Substitutions in a nanobody modeled against RuvC

A tyrosine flanked by two glycines, in a loop between helices, marked the site on the target, the bacterial crossover junction endodeoxyribonuclease RuvC. This enzyme cuts Holliday junctions during DNA recombination. Every structure here was computed, and every effect on binding was judged from a prediction of the interface, with nothing measured.

Target sequence: MRVLGIDPGIARLGWGVILEVSGEVKPIAYGCFTTDKRFQDDQRLQKLFSQINKVIKKYQPEVLAIEDLFFAANAKTALQVGQARGIVLLAAALAGLKVNSYTPLKIKLSLVGYGRAEKYQVQQMVETLLRIKEKIKIDDTADALAVALTHCYLYKLEQKLK

Starting nanobody sequence: QVQLQESGGGLVQAGGSLRLSCVASGRTEGVPVWVWFRQAPGKERKFVAAIRGKHTVYAESVKGRFTISRDNAKNTVHLQMNSLKPEDTAVYYCHSVDLLTDEDYWGKGTQVTVSS

Predicted complex (target, then binder):
């Protein structure tokens, strides 16, 4: 199963593609897209949409795993995150991907076992689970991989209990 | 329902070692991650270490000194604590979450006291 994980944002959009086979996971590709704030939001969103479609075409994921948008204290950026999330969902729908959303709480519980896990703890678990030797320097990339891993493990756990 | 019971705490001199155990009973199929926390008097409970299968994460304050491990056959999680310092003095708690129900499970804790 190939899973595309996305951490949506207009300025930075984290992405990662993970292969899962029989409970074993490995990274296929990952990165972070950025946009230039000198451009209008519609132009920035168009660029992200194009880049996401290229990732989907190149890596052929079957599933999108995306972080759920909850009302946060940072309401100013919530609208921009929602816009970025919307074009990701559209790209996934056009490509026929199955879509799954996960809350930050669920991601932390799934990977570290603690709902208030710190970002560095999640990143360390992502790196060890995927056997990534170089530290992931961009938080958005690590978060995208984290949501993809969360899908792989919750899917596996649900299948095991059927 | 998961029930957790810690053991292995006690009084130890600085530089010494202790091995904590946490025995899980009940239905654990929904619990992939096992966690140790500690709480010093008057302080908030703090993360120590987690284990997911054979993969581990540690708090920076314990990295290199503590080792978390799991014995699947005995449904037991261990915390090997070496080079203990007075600042490691705390009640140590075993913790898990069932990911299908989101239910939290805590042990009653075991006291670790490190004297200077």
């Amino acid at each position: 199963m190939r899973v595309l994980g996305i951490d949506p944002g207009i300025a930075r959009l984290g992405w990662g593609v993970i292969l899962e086979v029989s409970g074993e996971v490995k990274p296929i590709a990952y990165g972070c897209f950025t946009t230039d704030k000198r451009f209008q939001d519609d132009q920035r969103l168009q660029k992200l949409f194009s880049q996401i479609n290229k990732v989907i075409k190149k890596y052929q994921p079957e599933v999108l795993a995306i972080e759920d948008l909850f009302f946060a204290a940072n309401a100013k950026t919530a609208l921009q995150v929602g816009q970025a999330r919307g074009i990701v969902l559209l790209a996934a729908a056009l490509a026929g991907l199955k879509v799954n959303s996960y809350t930050p709480l669920k991601i932390k519980l799934s990977l570290v076992g603690y709902g208030r896990a710190e970002k560095y703890q999640v990143q360390q678990m992502v790196e060890t689970l995927l056997r990534i030797k170089e530290k992931i320097k961009i938080d958005d990339t690590a978060d995208a991989l984290a949501v993809a891993l969360t899908h792989c493990y919750l899917y596996k756990l649900e299948q095991k209990l059927k | 329902q998961v029930q957790l019971q810690e053991s292995g705490g006690g009084l130890v001199q600085a530089g010494g070692s202790l091995r904590l155990s946490c025995v899980a009973s009940g239905r654990t199929e929904g619990v992939p991650v096992w966690v140790w926390f500690r709480q010093a008097p008057g302080k908030e409970r703090k993360f120590v270490a987690a284990i997911r299968g054979k993969h581990t994460v540690y708090a920076e304050s314990v990295k290199g000194r503590f080792t978390i491990s799991r014995d699947n056959a005995k449904n037991t999680v261990h915390l090997q604590m070496n080079s203990l310092k007075p600042e490691d003095t705390a009640v140590y708690y075993c913790h898990s979450v069932d990911l299908l129900t989101d239910e939290d499970y805590w042990g009653k804790g075991t006291q670790v006291t490190v004297s200077s």

Residues were numbered sequentially along each chain, with no antibody numbering scheme. In the starting model, nanobody V33, V35, F37, F47, A50 and H95 gathered around target V112, G113 and Y114. CDR2 lay against the target helix running from Q121 to L129, while the tip of CDR3 reached target K106, L109, S110 and the leucines at 154, 157 and 161. In each round, a script made substitutions in the incumbent, the best design up to that point.

Round 1. V57I lengthened a CDR2 valine that packed against target Q121, Q124 and M125. When it was modeled, the complex was stabilized, and the variant became the incumbent. The isoleucine kept those partners and also reached target V112, which nanobody F47 and A50 stopped touching. The extra carbon probably let a single side chain fill the space between the target's helix and its loop.

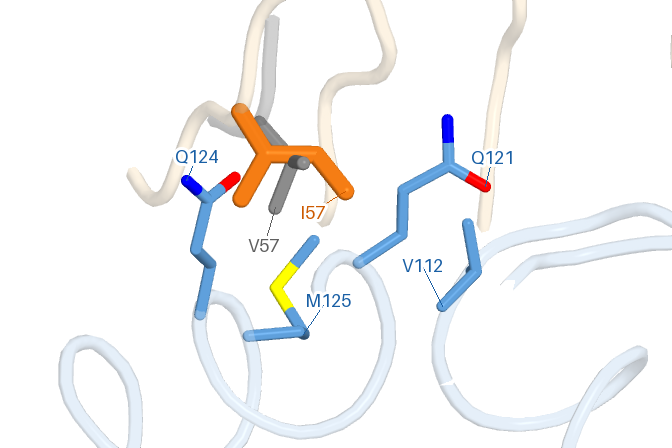
V57I with target V112, Q121, Q124 and M125, showing the old side chain in gray, the new one in orange and target residues in blue. The close-ups each come from a single predicted structure, whose polar contacts are dashed; a bond that most other predictions lack is treated as absent in the text.

Round 2. R52N/L99E altered both CDR2 and CDR3. R52 had hydrogen-bonded to the backbone of target S110 and packed on L111, M125, L129 and Y153. L99 had made a backbone hydrogen bond to target K106 and rested on L109, S110 and L154. The predicted change in binding was a large decrease, and the incumbent stayed. The variant could not be placed on the target with confidence, so its contacts were unknown. Asparagine may have been too short for the first pocket, and glutamate too polar for the second, but the two effects could not be separated.

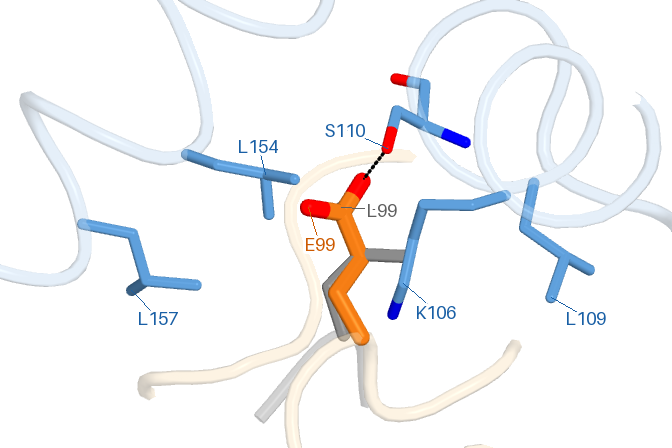
L99E with target K106, L109, S110, L154 and L157.

Round 3. Y58Q replaced a CDR2 tyrosine that only grazed target Q124. With it applied, binding was presumably maintained, according to the model, and the substitution was not kept. Glutamine made the same marginal contact, which suggested that the aromatic ring had contributed little to the interface.

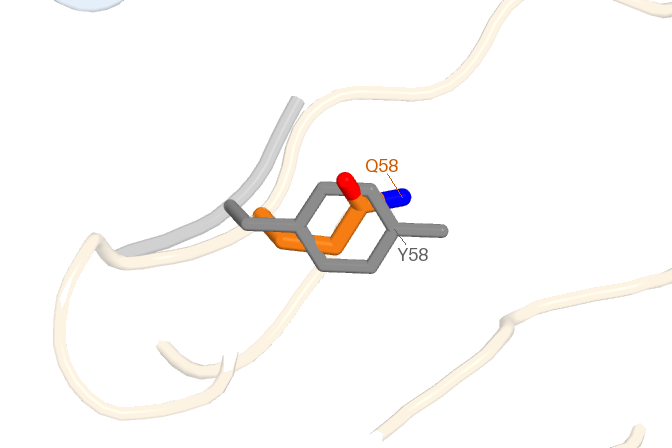
Y58Q, with no target residue close enough to be drawn.

Round 4. A59P/D102S changed a CDR2 alanine that brushed target Y120 and a CDR3 aspartate that formed a salt bridge with target K106. The modeled complex was destabilized, and the pair was dropped. Proline still brushed Y120, whereas serine was left in only faint contact with K106. Losing the charge pair was the most visible explanation, although the backbone restriction imposed by proline could also have mattered.

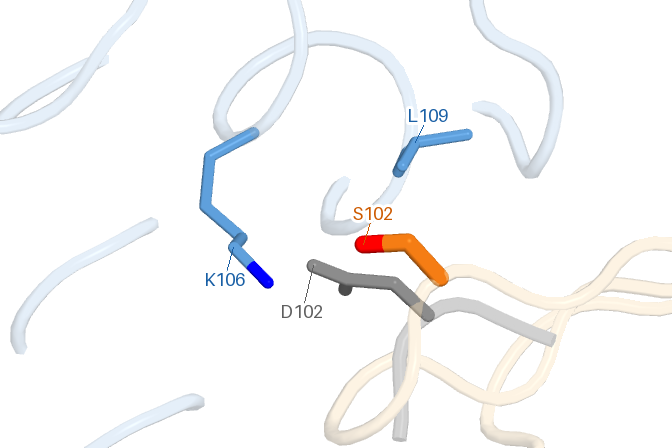
D102S with target K106 and L109.

Round 5. G30A/D104E involved a CDR1 glycine that scarcely met target L157 and a CDR3 aspartate with no lasting target contact. The computed effect on binding was an increase, and both substitutions joined V57I in the incumbent. A30 packed on L157, while E104 still had no steady partner. Elsewhere, nanobody V97 gained contact with target G113, and nanobody D102 with target L109. A methyl group against a leucine was a plausible benefit, but neither substitution had been isolated, and a subtle shift in CDR3 might have contributed.

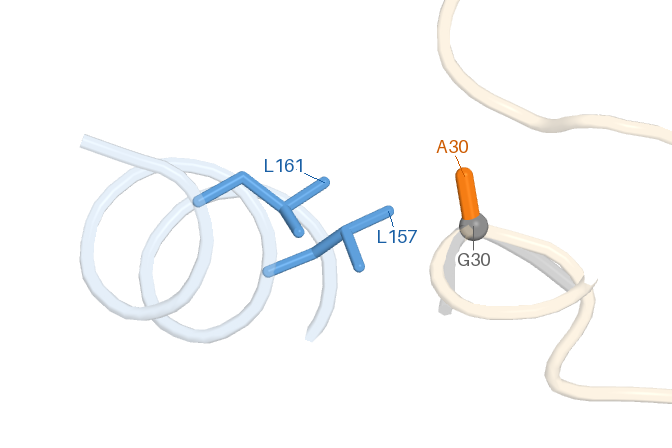
G30A with target L157 and L161.

Round 6. H55A trimmed a CDR2 histidine that lay on target T128 and L129. Its hydrogen bond to the T128 backbone, seen in the starting model, was already absent from the incumbent. With the substitution applied, predicted binding was enhanced, and A55 was carried forward. Alanine touched the same residues, so the contacts alone did not explain the gain. Perhaps a methyl group sufficed at this close approach to the helix and spared the cost of accommodating a polar ring.

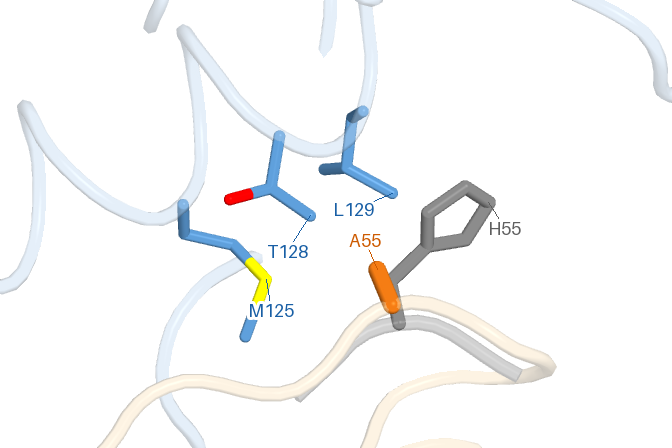
H55A with target M125, T128 and L129.

Round 7. V97I enlarged a CDR3 valine that packed on target L109 and G113. Modeling gave a less stable complex, so valine was retained. Isoleucine had the same partners, but nanobody D102 lost its packing on L109. The same added carbon that had helped at position 57 seemed to find no room here, and it may have nudged the surrounding loop away from the target.

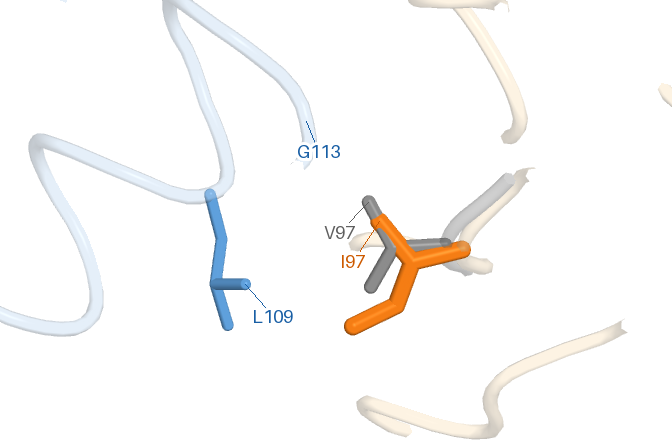
V97I with target L109 and G113.

Round 8. L100F put an aromatic ring in place of a CDR3 leucine that touched target L157 and L161. The predicted change in binding was essentially none, and the incumbent stood. Phenylalanine kept both leucines and added target E158. Nanobody E29 picked up target L161 and nanobody L99 picked up L157, but A30 lost L157. This hydrophobic patch apparently accepted either side chain, with the packing redistributed for no net benefit.

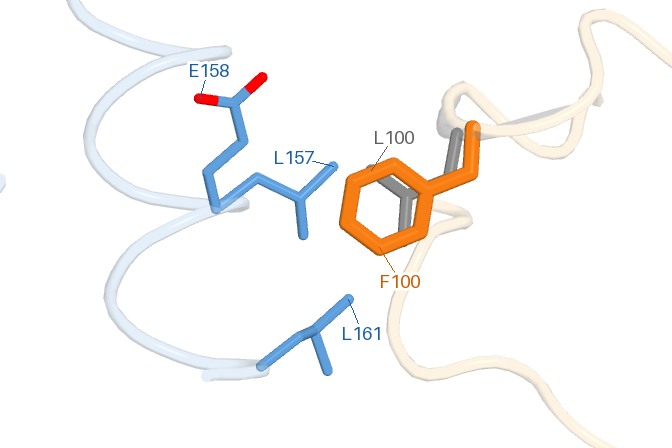
L100F with target L157, E158 and L161.

Round 9. A55V/D102W added bulk at two places. A55 had sat on target T128 and L129, and D102 had paired with target K106 while packing on L109. With both applied, binding was expected to be greatly reduced, and the variant was discarded. Valine additionally reached target M125. Tryptophan lay across target K106, L109 and L154 but could form no salt bridge. Nanobody R52 lost target L129, and nanobody L99 lost both L109 and its backbone hydrogen bond to K106. The larger side chains had probably displaced their neighbors, though this round could not show which did more harm.

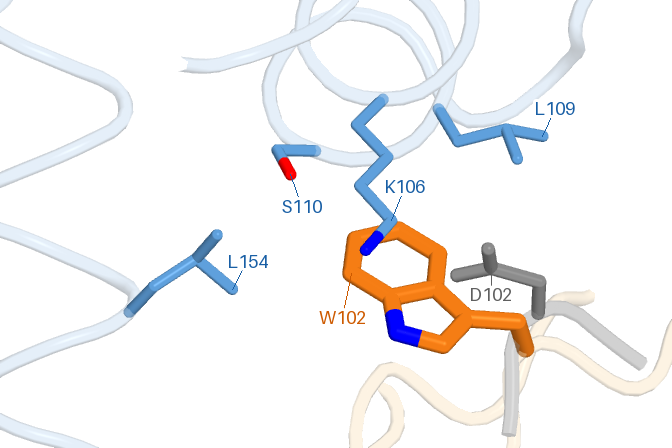
D102W with target K106, L109, S110 and L154.

Round 10. R52H/D102W combined the same tryptophan with a change to the arginine, which bonded to the target S110 backbone and packed on M125, L129 and Y153. D102 again began with its K106 salt bridge and L109 contact. In the model, the stability of the complex was about unchanged, and neither substitution was adopted. Histidine kept the arginine's packing partners, added target L111, and hydrogen-bonded to the backbone of L111 instead of S110. Tryptophan again covered K106, L109 and L154, and nanobody L99 again lost its backbone bond.

Tryptophan was therefore tolerable in at least one setting, perhaps because its packing offset the missing salt bridge. That cast suspicion on the branched valine at position 55 in round 9, although R52H might instead have compensated for a real cost of D102W.

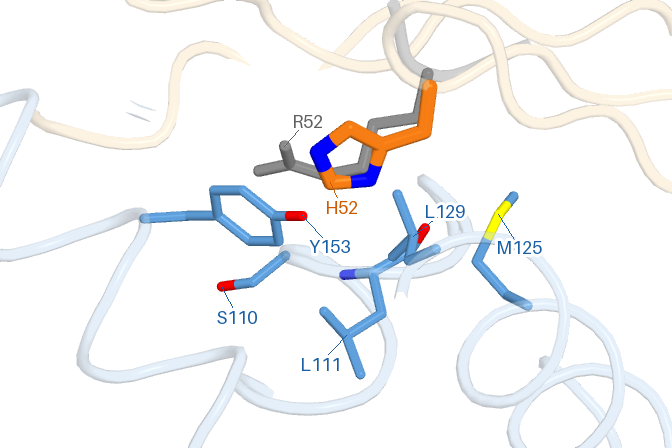
R52H with target S110, L111, M125, L129 and Y153.

Round 11. L99R/L100S replaced the adjacent leucines of CDR3. L99 had bonded through its backbone to target K106 and packed on L109, S110 and L154, while L100 had covered target L157 and L161. The computed effect on binding was a decrease, and the leucines stayed. Arginine retained L109 and S110 but lost L154 and the hydrogen bond, and it brought a positive charge close to K106. Serine hardly reached L161, and nanobody A30 came off L157. Charge repulsion and lost hydrophobic cover were both likely causes.

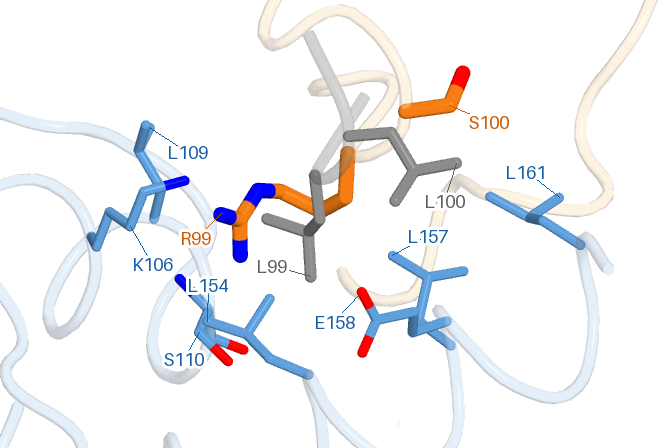
L99R/L100S with target K106, L109, S110, L154, L157, E158 and L161.

Round 12. P32A/V97A changed a CDR1 proline with no consistent target contact and the valine that packed on target L109 and G113. With the pair applied, modeled binding was enhanced, and both alanines entered the incumbent. A32 remained off the target, and A97 only skimmed L109 and G113. However, nanobody E29 now packed on target L161, H95 on target Y114, and E104 on target L109. Together with round 7, this suggested that less bulk at position 97 let the surrounding residues settle closer. Freeing the CDR1 backbone from proline could also have contributed.

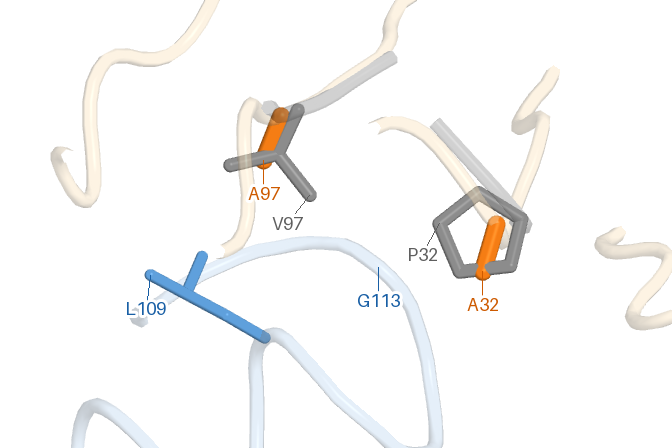
V97A and P32A with target L109 and G113.

Round 13. Y58F removed the hydroxyl from the tyrosine that lay at the fringe of target Q124. When it was modeled, the complex was effectively unaffected, and tyrosine was kept. Phenylalanine touched Q124 just as lightly, so the hydroxyl appeared to have no important role in the interface.

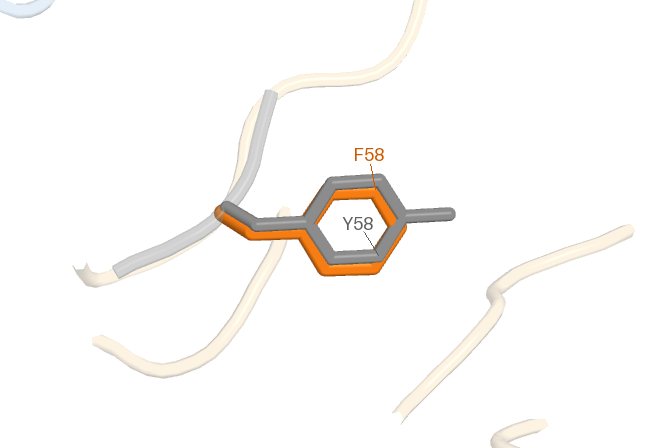
Y58F, with no target residue close enough to be drawn.

Round 14. A30G/A55G removed the methyl groups that packed on target L157 and on target T128 and L129, respectively. The prediction for binding was no appreciable change, and the incumbent remained. G30 only grazed L157, and G55 lay loosely by target M125, T128 and L129. Nanobody V33 gained target L111, while nanobody K54 came near the like charge of target R131. Unless opposing effects had canceled, neither methyl was essential. This weakened the case for crediting G30A in round 5 and fitted the idea that smallness mattered most at position 55.

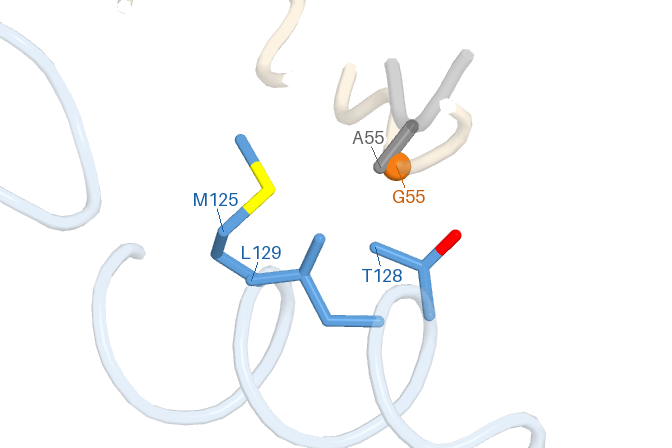
A55G with target M125, T128 and L129.

Round 15. D102E extended the aspartate that formed the salt bridge with target K106 and touched L109. With it applied, binding was expected to be maintained, and it was not carried forward. Glutamate preserved the salt bridge and packed on target L105, K106 and L109, while nanobody L100 lost target L161. The flexible lysine could apparently pair with an acid of either length, and the added packing may have been offset by the loss nearby.

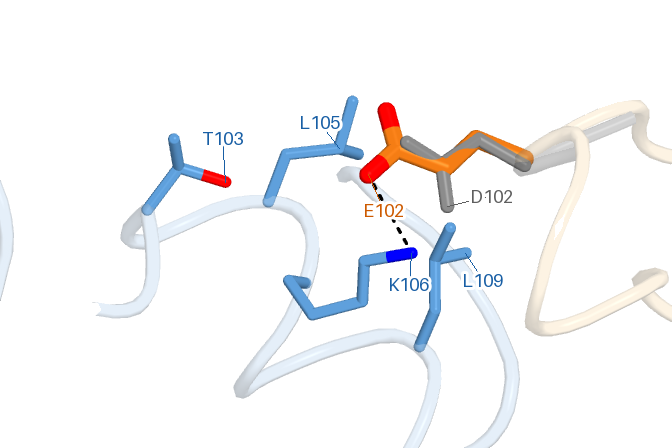
D102E with target T103, L105, K106 and L109.

Round 16. A32R/A55G changed an alanine that had no steady contact and, again, the alanine resting on target T128 and L129. The modeled complex was about as stable as before, so the incumbent was retained. Arginine just reached target L157 and K160. Glycine again made only light contact with target M125, T128 and L129, and nanobody R52 lost L129. Position 32 seemed peripheral enough to accept a long, charged side chain.

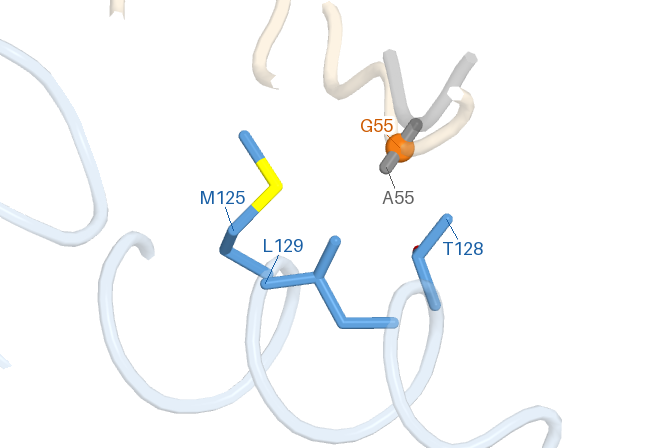
A55G with target M125, T128 and L129.

Round 17. Y58L put an aliphatic side chain in place of the tyrosine that skimmed target Q124. The computed change in binding was negligible, and the substitution was not adopted. Leucine made no persistent target contact. As with glutamine and phenylalanine, the position probably lay too far outside the interface to matter.

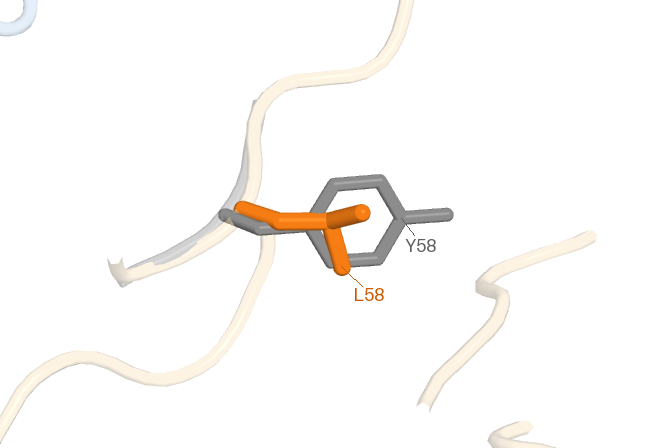
Y58L, with no target residue close enough to be drawn.

The best design overall was the incumbent from round 12, carrying G30A/P32A/H55A/V57I/V97A/D104E. Its predicted binding was far better than that of the starting nanobody, and its interface was modeled with confidence. In that final model, nanobody E104 also hydrogen-bonded to the backbone of target G115.

Final nanobody sequence: QVQLQESGGGLVQAGGSLRLSCVASGRTEAVAVWVWFRQAPGKERKFVAAIRGKATIYAESVKGRFTISRDNAKNTVHLQMNSLKPEDTAVYYCHSADLLTDEEYWGKGTQVTVSS

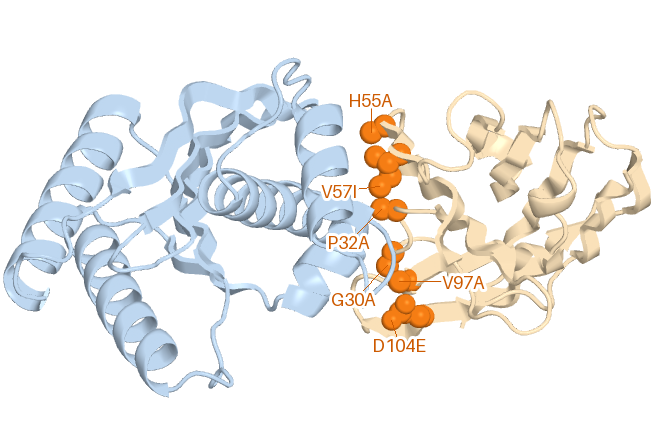
The whole final complex, with the target in pale blue, the nanobody in pale orange and the side chains that differ from the start as orange spheres.

The predictions favored a binder that fitted closely around the target's V112 to G115 loop and covered the helices beside it. Nanobody V33, V35, F37, F47 and H95 held that loop, with both phenylalanines and the histidine on Y114, although none of them was varied. Along the target's Q121 to L129 helix, isoleucine was preferred to valine at nanobody position 57, and a small residue, ideally alanine, suited position 55. Position 52 appeared to need a side chain that could both pack among target M125, L129 and Y153 and hydrogen-bond to the nearby backbone, as arginine and histidine did.

In CDR3, the predictions favored leucine at 99 and leucine or phenylalanine at 100 against the target's leucine patch, a small residue at 97, and either acid at 102 opposite target K106. Position 58 was indifferent to the replacements tried. The main things to avoid were extra bulk at 97 and, on the less certain evidence of paired substitutions, valine at 55, asparagine at 52, serine at 102, and charged or small polar residues in place of the leucines at 99 and 100.